# Recognizing backbone and helix on a plant glycosyltransferase domain

An extended stretch of backbone offers hydrogen bonds only to a partner that lines up with it, while a helix face offers side chains of mixed size and charge. The site studied here, on a UDP-glycosyltransferases domain-containing protein from Mesangiospermae, presented both side by side. A 78-residue minibinder met them with two helices and two strands.

Target sequence: MEGPYISYLSAQFGRPVLLAGPVVPEPPQGHLEERWASWLSSFPENSVVFASFGSETFLPAAAATELLLGLEAANRPFLAVLNFPKGADTEAELRARIPPGFEERVKGRGAVHTGWVQQQHILQHQSVGCYLNHAGFSSAVEGLVAGCRLVLLPMKGDQYLNAALLARELRVGVEVARRDEDGWFGRQDVSDAVALAMAEGGDGYGRKWREFLTDDAVQKRFAGDFVLQLKELVRAA

Starting binder: SSEKEKEAKERVIKIIRDFIDEIEKLDDVREKHRLKKKFAKKLQKEEEKLGDDYDFGVIVNMDDDDGGAFQLRLVIDL

Predicted structure:
């Protein structure tokens, strides 16, 4: 799954990278809270875009505004979760990102949230068909296992490499287009990526990788191969 | 001192050996996953203690989300 990425990492460290394999999420416990369950159930199957960037990826104000305008322009229901660094005035940060008139224009189909959400429950809800995320590899695995189409918007570090792997090598996601000179993206780039990811057909690679990752024999082989590498490491020590 | 370095290396080796023994006793994939995460966190604590002080090292790269999926990549130089 990560062959070219592992080769790159190995070259960067000058040592072999031992890979435990991606850990797929356990089924979520409990039920999705009524607020989100009721709201999501009001939309058609696979129609909703869920946008979330993990707990440690924070969009600058201008970028978050273009994201929100792009989600509006995609003309689909959406839930966007925007988080901020510990200690931030989250109300002020959110206000700075919401465009004038936005909330009224999307009322009834679009929601912007800050704070923790039951992400696995949301991703697995039958109305959620698209996961727009920062291309954290674990987040991408969660989306694939949930059966979501992926839209990839890396913001830092190895997220850029993950996005390229997922979109170009594995063909399980669509990258938001970026301006060559500075990596800027606009609302149209977001809207186009969502439209492409959610287009009819074309989910064969996503289903194949979902089936592969959720196969217990595959997961046991990942663990076995990892153990063999660890045994060799301690034997040579 | 070289005695402190030897003790630190032995702690890392013990963590690895204990993990090998434990994971080989498990058949259930979900139990294996939870054990991998526990192992990663133990190594991460050792990585923090070691810093750049010794000839051997542990680098833990863990892509972990709040929702439960993660990826573990290790560079270990014993």
């Amino acid at each position: 799954m990560e062959g070219p990425y592992i080769s790159y990492l190995s070259a960067q460290f000058g040592r072999p990278v031992l890979l435990a394999g991606p850990v797929v999420p356990e089924p979520p416990q409990g039920h999705l809270e009524e607020r989100w369950a009721s709201w999501l159930s009001s939309f058609p199957e696979n129609s909703v875009v869920f946008a979330s960037f993990g707990s440690e990826t924070f969009l600058p104000a201008a970028a978050a505004t273009e994201l929100l305008l792009g989600l509006e322009a995609a003309n689909r229901p959406f839930l966007a979760v925007l988080n901020f660094p510990k200690g931030a005035d989250t109300e002020a940060e959110l206000r700075a990102r919401i465009p004038p008139g936005f909330e009224e224009r999307v009322k009834g189909r679009g929601a912007v949230h800050t704070g923790w959400v039951q992400q696995q429950h949301i991703l697995q809800h039958q109305s959620v068909g698209c996961y727009l995320n920062h291309a954290g590899f674990s987040s991408a695995v969660e989306g694939l296992v949930a059966g979501c189409r992926l839209v990839l918007l890396p913001m830092k570090g190895d997220q850029y490499l993950n996005a390229a792997l997922l979109a170009r090598e594995l063909r399980v996601g669509v990258e938001v287009a970026r301006r060559d000179e500075d990596g800027w993206f606009g609302r149209q780039d977001v809207s186009d990526a969502v439209a492409l990811a959610m287009a009819e057909g074309g989910d064969g690679y996503g289903r194949k990788w979902r089936e592969f990752l959720t196969d217990d024999a595959v997961q046991k082989r990942f663990a076995g191969d990892f153990v063999l590498q660890l045994k060799e490491l301690v034997r040579a020590a | 001192s070289s005695e402190k370095e030897k003790e630190a290396k032995e702690r890392v080796i013990k963590i690895i050996r204990d993990f090998i023994d434990e994971i080989e006793k498990l058949d259930d994939v979900r139990e294996k996953h939870r054990l991998k995460k526990k192992f990663a966190k133990k190594l991460q604590k050792e990585e923090e203690k070691l810093g750049d002080d010794y000839d051997f090292g542990v680098i833990v790269n863990m892509d972990d989300d709040d929702g439960g999926a993660f990826q573990l990549r290790l560079v270990i130089d014993l």

Binder strand 2 paired with the target backbone at L18, A20 and V23. The binder's helices lay against the target helix spanning D216 to V234, and the turn between its strands approached target S138 and E142. Below, residues belong to the binder unless assigned to the target.

All structures and effects on binding were computed, so they are plausible estimates rather than measurements.

## H33N/D66E

H33N/D66E was predicted to enhance affinity over the starting binder. In helix 2, the smaller N33 still touched target V23 but gave up histidine's packing and hydrogen bond with target Q219. In the turn, the longer E66 settled against target S55, which aspartate had only grazed. The added reach may have helped, although neither mutation was tested alone. This candidate became the working design.

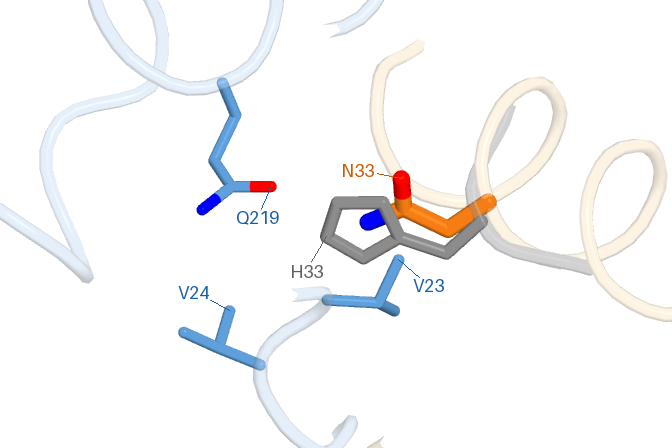
H33N beside target V23, V24 and Q219, with the old side chain gray, the new one orange and target residues blue. These views use one predicted model apiece and draw its polar contacts as dashes; only those that persist from model to model count as bonds in the text.

## F19L/D27H/F70L

With F19L/D27H/F70L, modelled binding strength shrank sharply. The loop mutation D27H removed a salt bridge to target K220. Both leucines kept their predecessors' partners: target F226 and L230 for position 19 in helix 1, and target V23 for position 70 in strand 2. Leucine may have filled these spaces less well than an aromatic ring, but the contacts did not single out a cause.

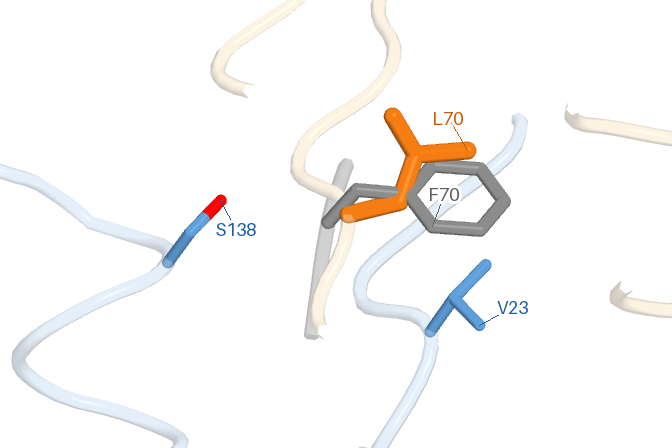
F70L with target V23 and S138.

## N61F/R73I

Against the working design, N61F/R73I likely tied on predicted binding. F61 in strand 1 found target F13, whereas asparagine had only brushed target D158. In strand 2, I73 lost arginine's salt bridge to target E2 but added target Y5 and L9 to its contact with target L19. New nonpolar packing may have offset the lost charge pair. Neither mutation was kept.

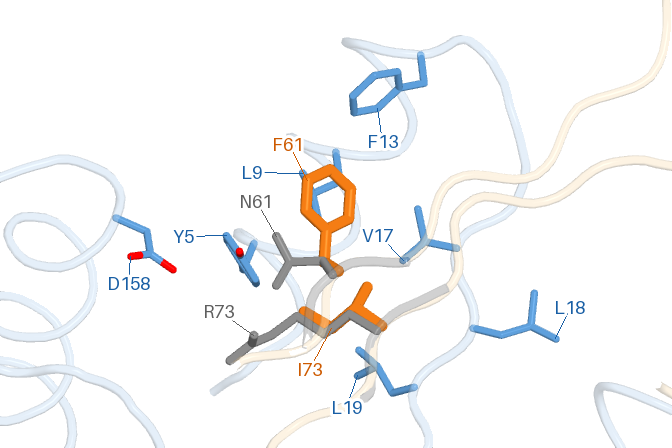
N61F and R73I among target Y5, L9, F13, L19 and D158.

## F19W/A69N

In the computed complex, F19W/A69N was an affinity-reducing change. W19 stayed on target F226 and L230. At the start of strand 2, N69 hydrogen-bonded to target S138 and E142 but surrendered alanine's contacts with target P25 and V141. A buried amide must shed water, so the new bonds may not have repaid their cost. The bulkier tryptophan could also have unsettled helix 1, whose contacts rearranged.

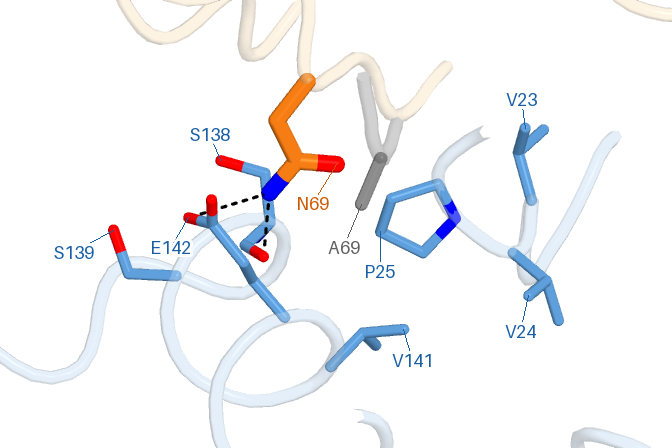
A69N near target P25, S138, V141 and E142.

## L74S/L78G

Predicted binding weakened with L74S/L78G. L74 in strand 2 had paired with the backbone of target L18 and rested on target F226, and serine did neither. At the C-terminus, glycine left target L233 and A237 without their leucine partner. The binder shifted, and F70 lost its backbone bond to target V23, suggesting that nonpolar side chains had helped keep the strand aligned.

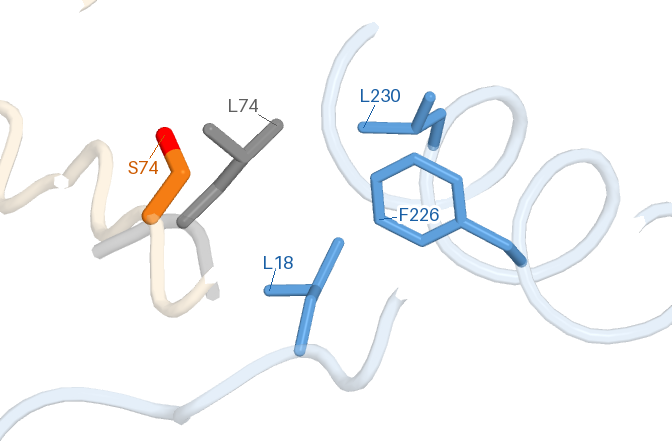
L74S with target L18, F226 and L230.

## V58H/D63E/G67S

V58H/D63E/G67S came out roughly level with the working design in modelled binding. Position 58 had no stable target partner before or after. In strand 1, E63 kept a hydrogen bond to target S138 but lost aspartate's bonds to the backbone of target F137 and S138. In the turn, S67 exchanged glycine's bond to target E142 for backbone pairing with target E26 and contact with target P25 and Q120. Gains and losses may have cancelled, and the candidate was set aside.

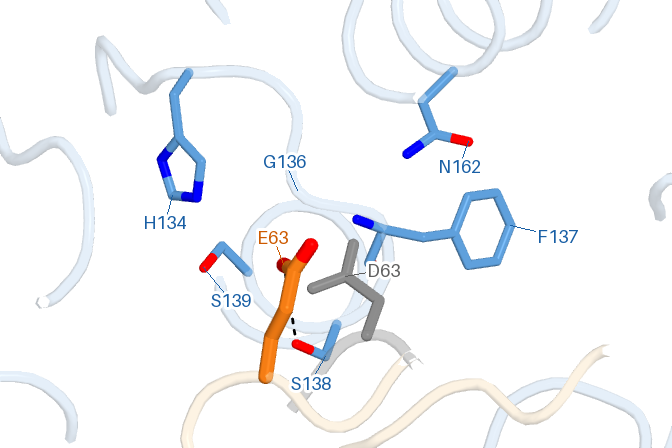
D63E beside target G136, F137 and S138.

## N33V/Q71Y/I76K

N33V/Q71Y/I76K was predicted to reduce affinity greatly. V33 preserved the contact with target V23, but strand 2 fared differently. Q71 had hydrogen-bonded to target E2 and the backbone of target G21 while lying against target F137, and tyrosine made only glancing contacts. K76 lost isoleucine's hold on target L233. A ring in a close polar fit and a charge beside a nonpolar patch were both plausible causes.

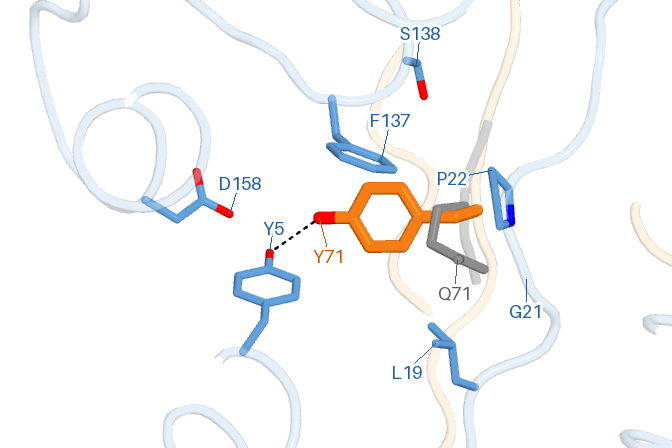
Q71Y among target Y5, L19, G21, F137 and D158.

## G67S/F70Y/L78F

For G67S/F70Y/L78F, computed binding strength grew. S67 again paired with the backbone of target E26, this time nestling against target P25, Q120 and E142. Y70 retained the backbone bond and packing with target V23, while F78 put a larger nonpolar surface on target L233 and A237. Serine changed the contacts most visibly, but any of the mutations could have contributed. All were carried into the working design, despite the loss of the salt bridge from D27 to target K220.

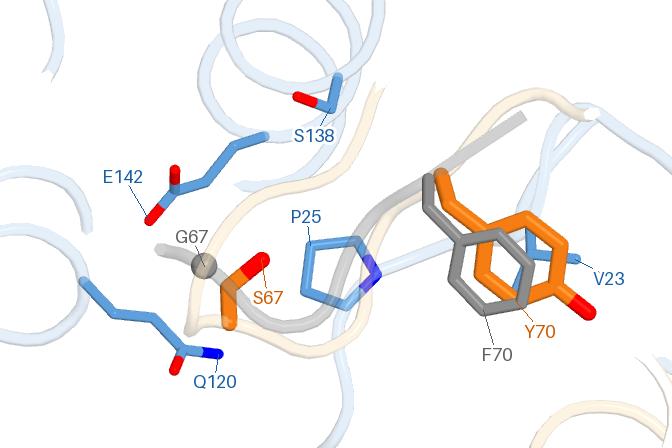
G67S and F70Y with target V23, P25, Q120, S138 and E142.

## I16F/R30E/K36R

Against the updated working design, I16F/R30E/K36R likely lost heavily on predicted binding. F16 in helix 1 reached target L233 as well as L230 and V234, while E30 in helix 2 drew away from target P27. R36 kept lysine's hydrogen bond to the backbone of target A20 but not its packing against target A20 and F226. Conserving charge may therefore have failed to conserve fit. S67 also lost contact with target P25 and E142.

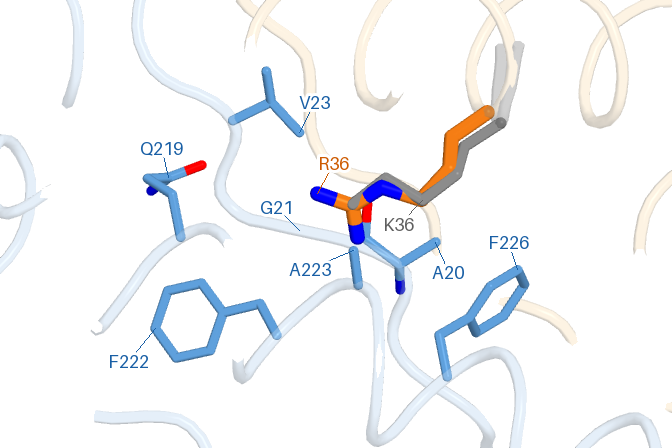
K36R near target A20, A223 and F226.

## Y70F/R73I

Y70F/R73I lowered the modelled affinity. F70 engaged target V23 just as tyrosine had, and I73 traded target Y5 for V17 while staying on target L9 and L19. Farther away, I23 and K36 lost packing against the target helix. Since R73I had appeared in a neutral candidate, the tyrosine hydroxyl may have mattered, but that background differed and the contacts showed no role for the hydroxyl.

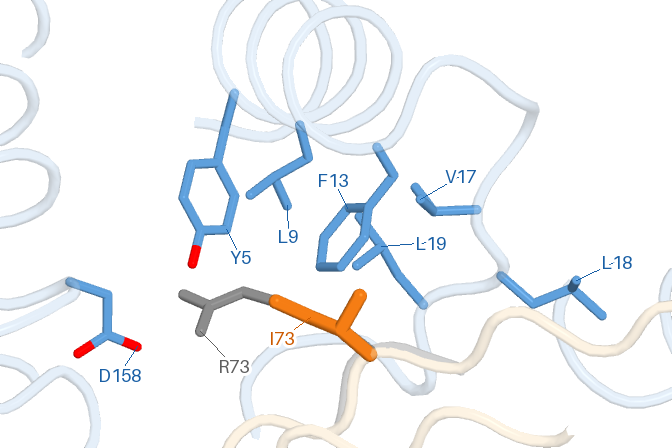
R73I among target Y5, L9, V17 and L19.

## E24D/L74R

Expected binding strength fell steeply with E24D/L74R. In helix 1, the shorter D24 maintained the salt bridge to target K231. R74, however, lost both the backbone pairing with target L18 and the contact with target F226. As serine had done the same, the likelier explanation was a polar side chain where the target offered a nonpolar surface.

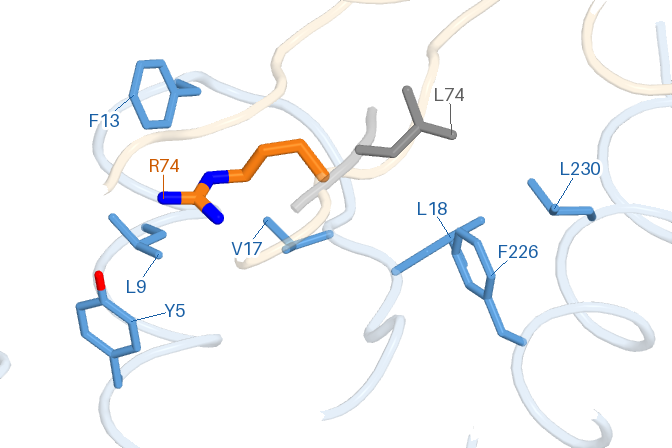
L74R with target F13, V17, L18 and F226.

## E24W/A69M/I76W

E24W/A69M/I76W trailed the working design by a wide margin in predicted binding. W24 could not replace the salt bridge to target K231. M69 found no lasting partner where alanine had fitted against target P25 and S138, and W76 only skimmed target L233 and A237. Each larger side chain made less contact than its predecessor, suggesting that the added bulk was poorly accommodated.

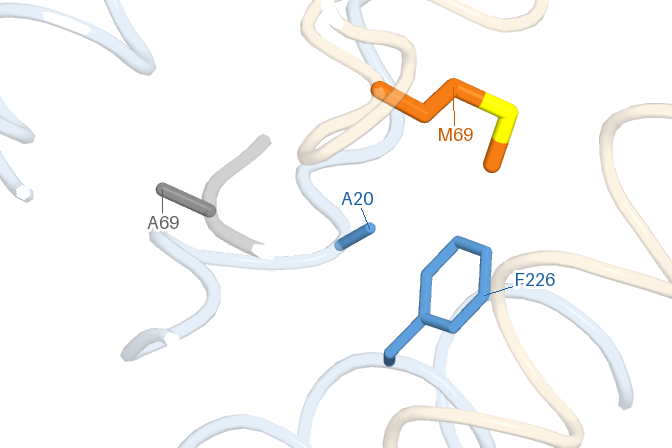
A69M with target A20 and F226, the old binder superimposed on the new pose.

## I20Q/V29Y/F78V

As modelled, I20Q/V29Y/F78V was a strongly affinity-reducing change. I20 in helix 1 had lain across target V227, L230 and K231, whereas polar glutamine scarcely met that helix. The small V78 no longer held target L233 and A237. Y29 in helix 2 kept valine's partners and added a hydrogen bond to target D216, which apparently could not make up for the lost nonpolar packing.

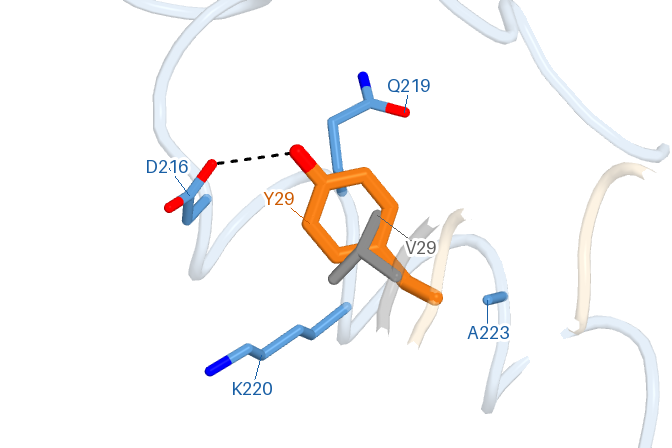
V29Y against target D216, Q219, K220 and A223.

## Y70G/D77E

With Y70G/D77E, predicted binding strength shrank. G70 still bonded to the backbone of target V23 but had no side chain to lay against it. At the far end of strand 2, E77 touched target R15 without forming aspartate's salt bridge. Both partners thus stayed in reach, but the missing ring, the longer acid or both probably loosened the fit.

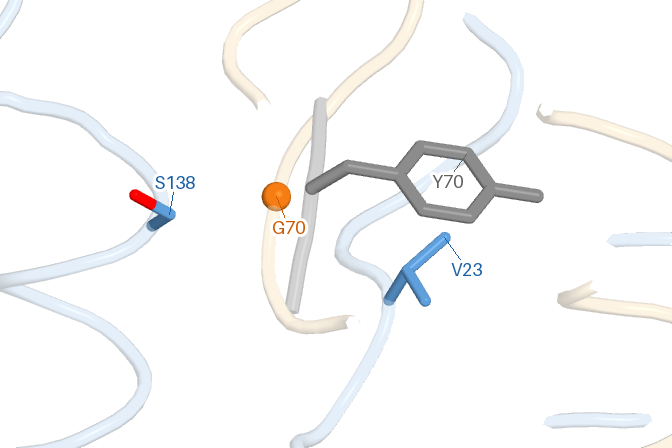
Y70G beside target V23 and S138.

## I16V/E24N

I16V/E24N likely matched the working design on computed binding. V16, one carbon smaller, still reached target L230 and V234. Neutral N24 gave up the salt bridge to target K231, suggesting that this pair contributed little, as is common for charges near solvent. The working design remained unchanged.

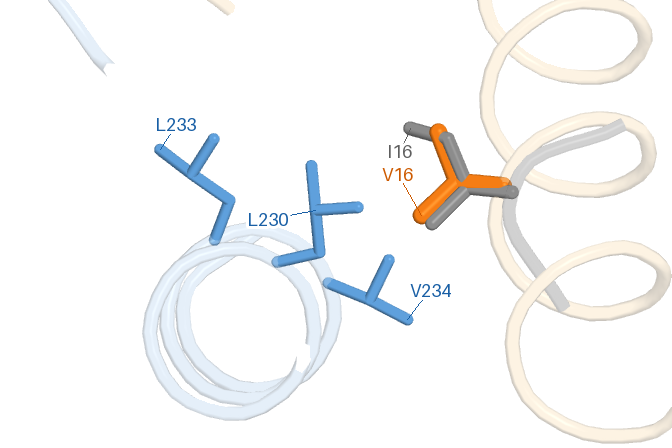
I16V facing target L230, L233 and V234.

## S67G/L74I

S67G/L74I reduced the predicted affinity. Restoring glycine removed the pairing with target E26 and the contacts with target P25, Q120 and E142, substituting a backbone bond to target S138. I74 preserved leucine's interactions with target L18 and F226. This pointed toward the loss of serine, although a cost from isoleucine's different branching could not be excluded.

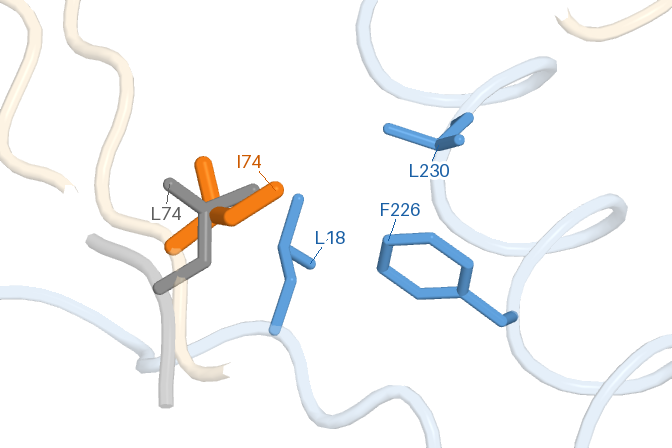
L74I with target L18, F226 and L230.

## E24A/A69L/V75T

Modelled binding weakened greatly with E24A/A69L/V75T. A24 lost the bridge to target K231, a loss tolerated in the E24N candidate. L69, like methionine, left alanine's niche at target P25 and S138. In strand 2, T75 gained a hydrogen bond to the backbone of target P16 but lost valine's packing on target F13 and V17. Bulk at position 69 and polarity at 75 were the likelier causes.

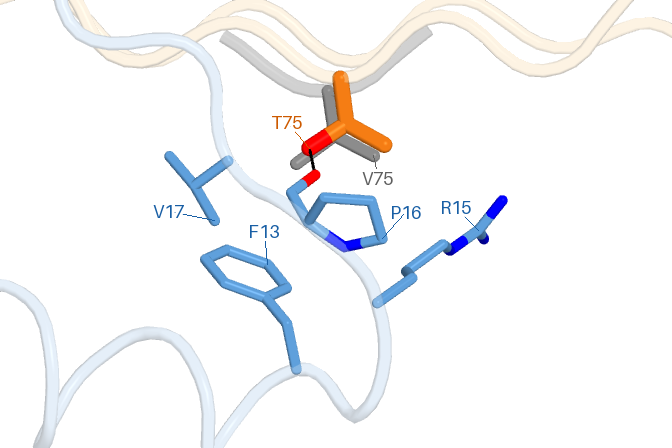
V75T among target F13, R15, P16 and V17.

## H33N/D66E/G67S/F70Y/L78F

The best design carried these five mutations. It was predicted to bind far better than the starting binder, with a confidently modelled interface.

Final binder: SSEKEKEAKERVIKIIRDFIDEIEKLDDVREKNRLKKKFAKKLQKEEEKLGDDYDFGVIVNMDDDESGAYQLRLVIDF

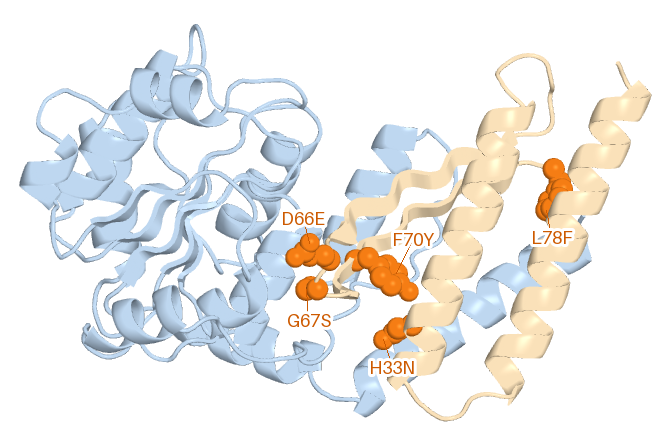
The final complex, with the target pale blue, the binder pale orange and side chains that differ from the start as orange spheres.

## What the target asks of a binder

Because mutations came in groups, preferences at single positions were inferred. The predictions favored a strand paired through positions 70, 72 and 74 with target V23, A20 and L18, supported by nonpolar side chains: leucine at 74 on target F226, valine at 75 on target F13 and V17, and isoleucine at 76 with phenylalanine or leucine at 78 on target L233. Near the turn, they favored serine at 67, a small alanine at 69, an aromatic ring at 70 and a hydrogen-bonding glutamine at 71.

On the helices, the favored designs covered target F226, V227, L230 and V234 with isoleucine or valine at 16, phenylalanine at 19 and isoleucine at 20, while lysine at 36 linked the target's backbone to its helix. The salt bridges from positions 24 and 27 appeared dispensable.

The predictions disfavored polar residues at 20 and 74 to 76, bulk at 69, 71 or 76, and small residues at 70 or 78. Candidates that gained a hydrogen bond while giving up close nonpolar packing were generally expected to bind less well.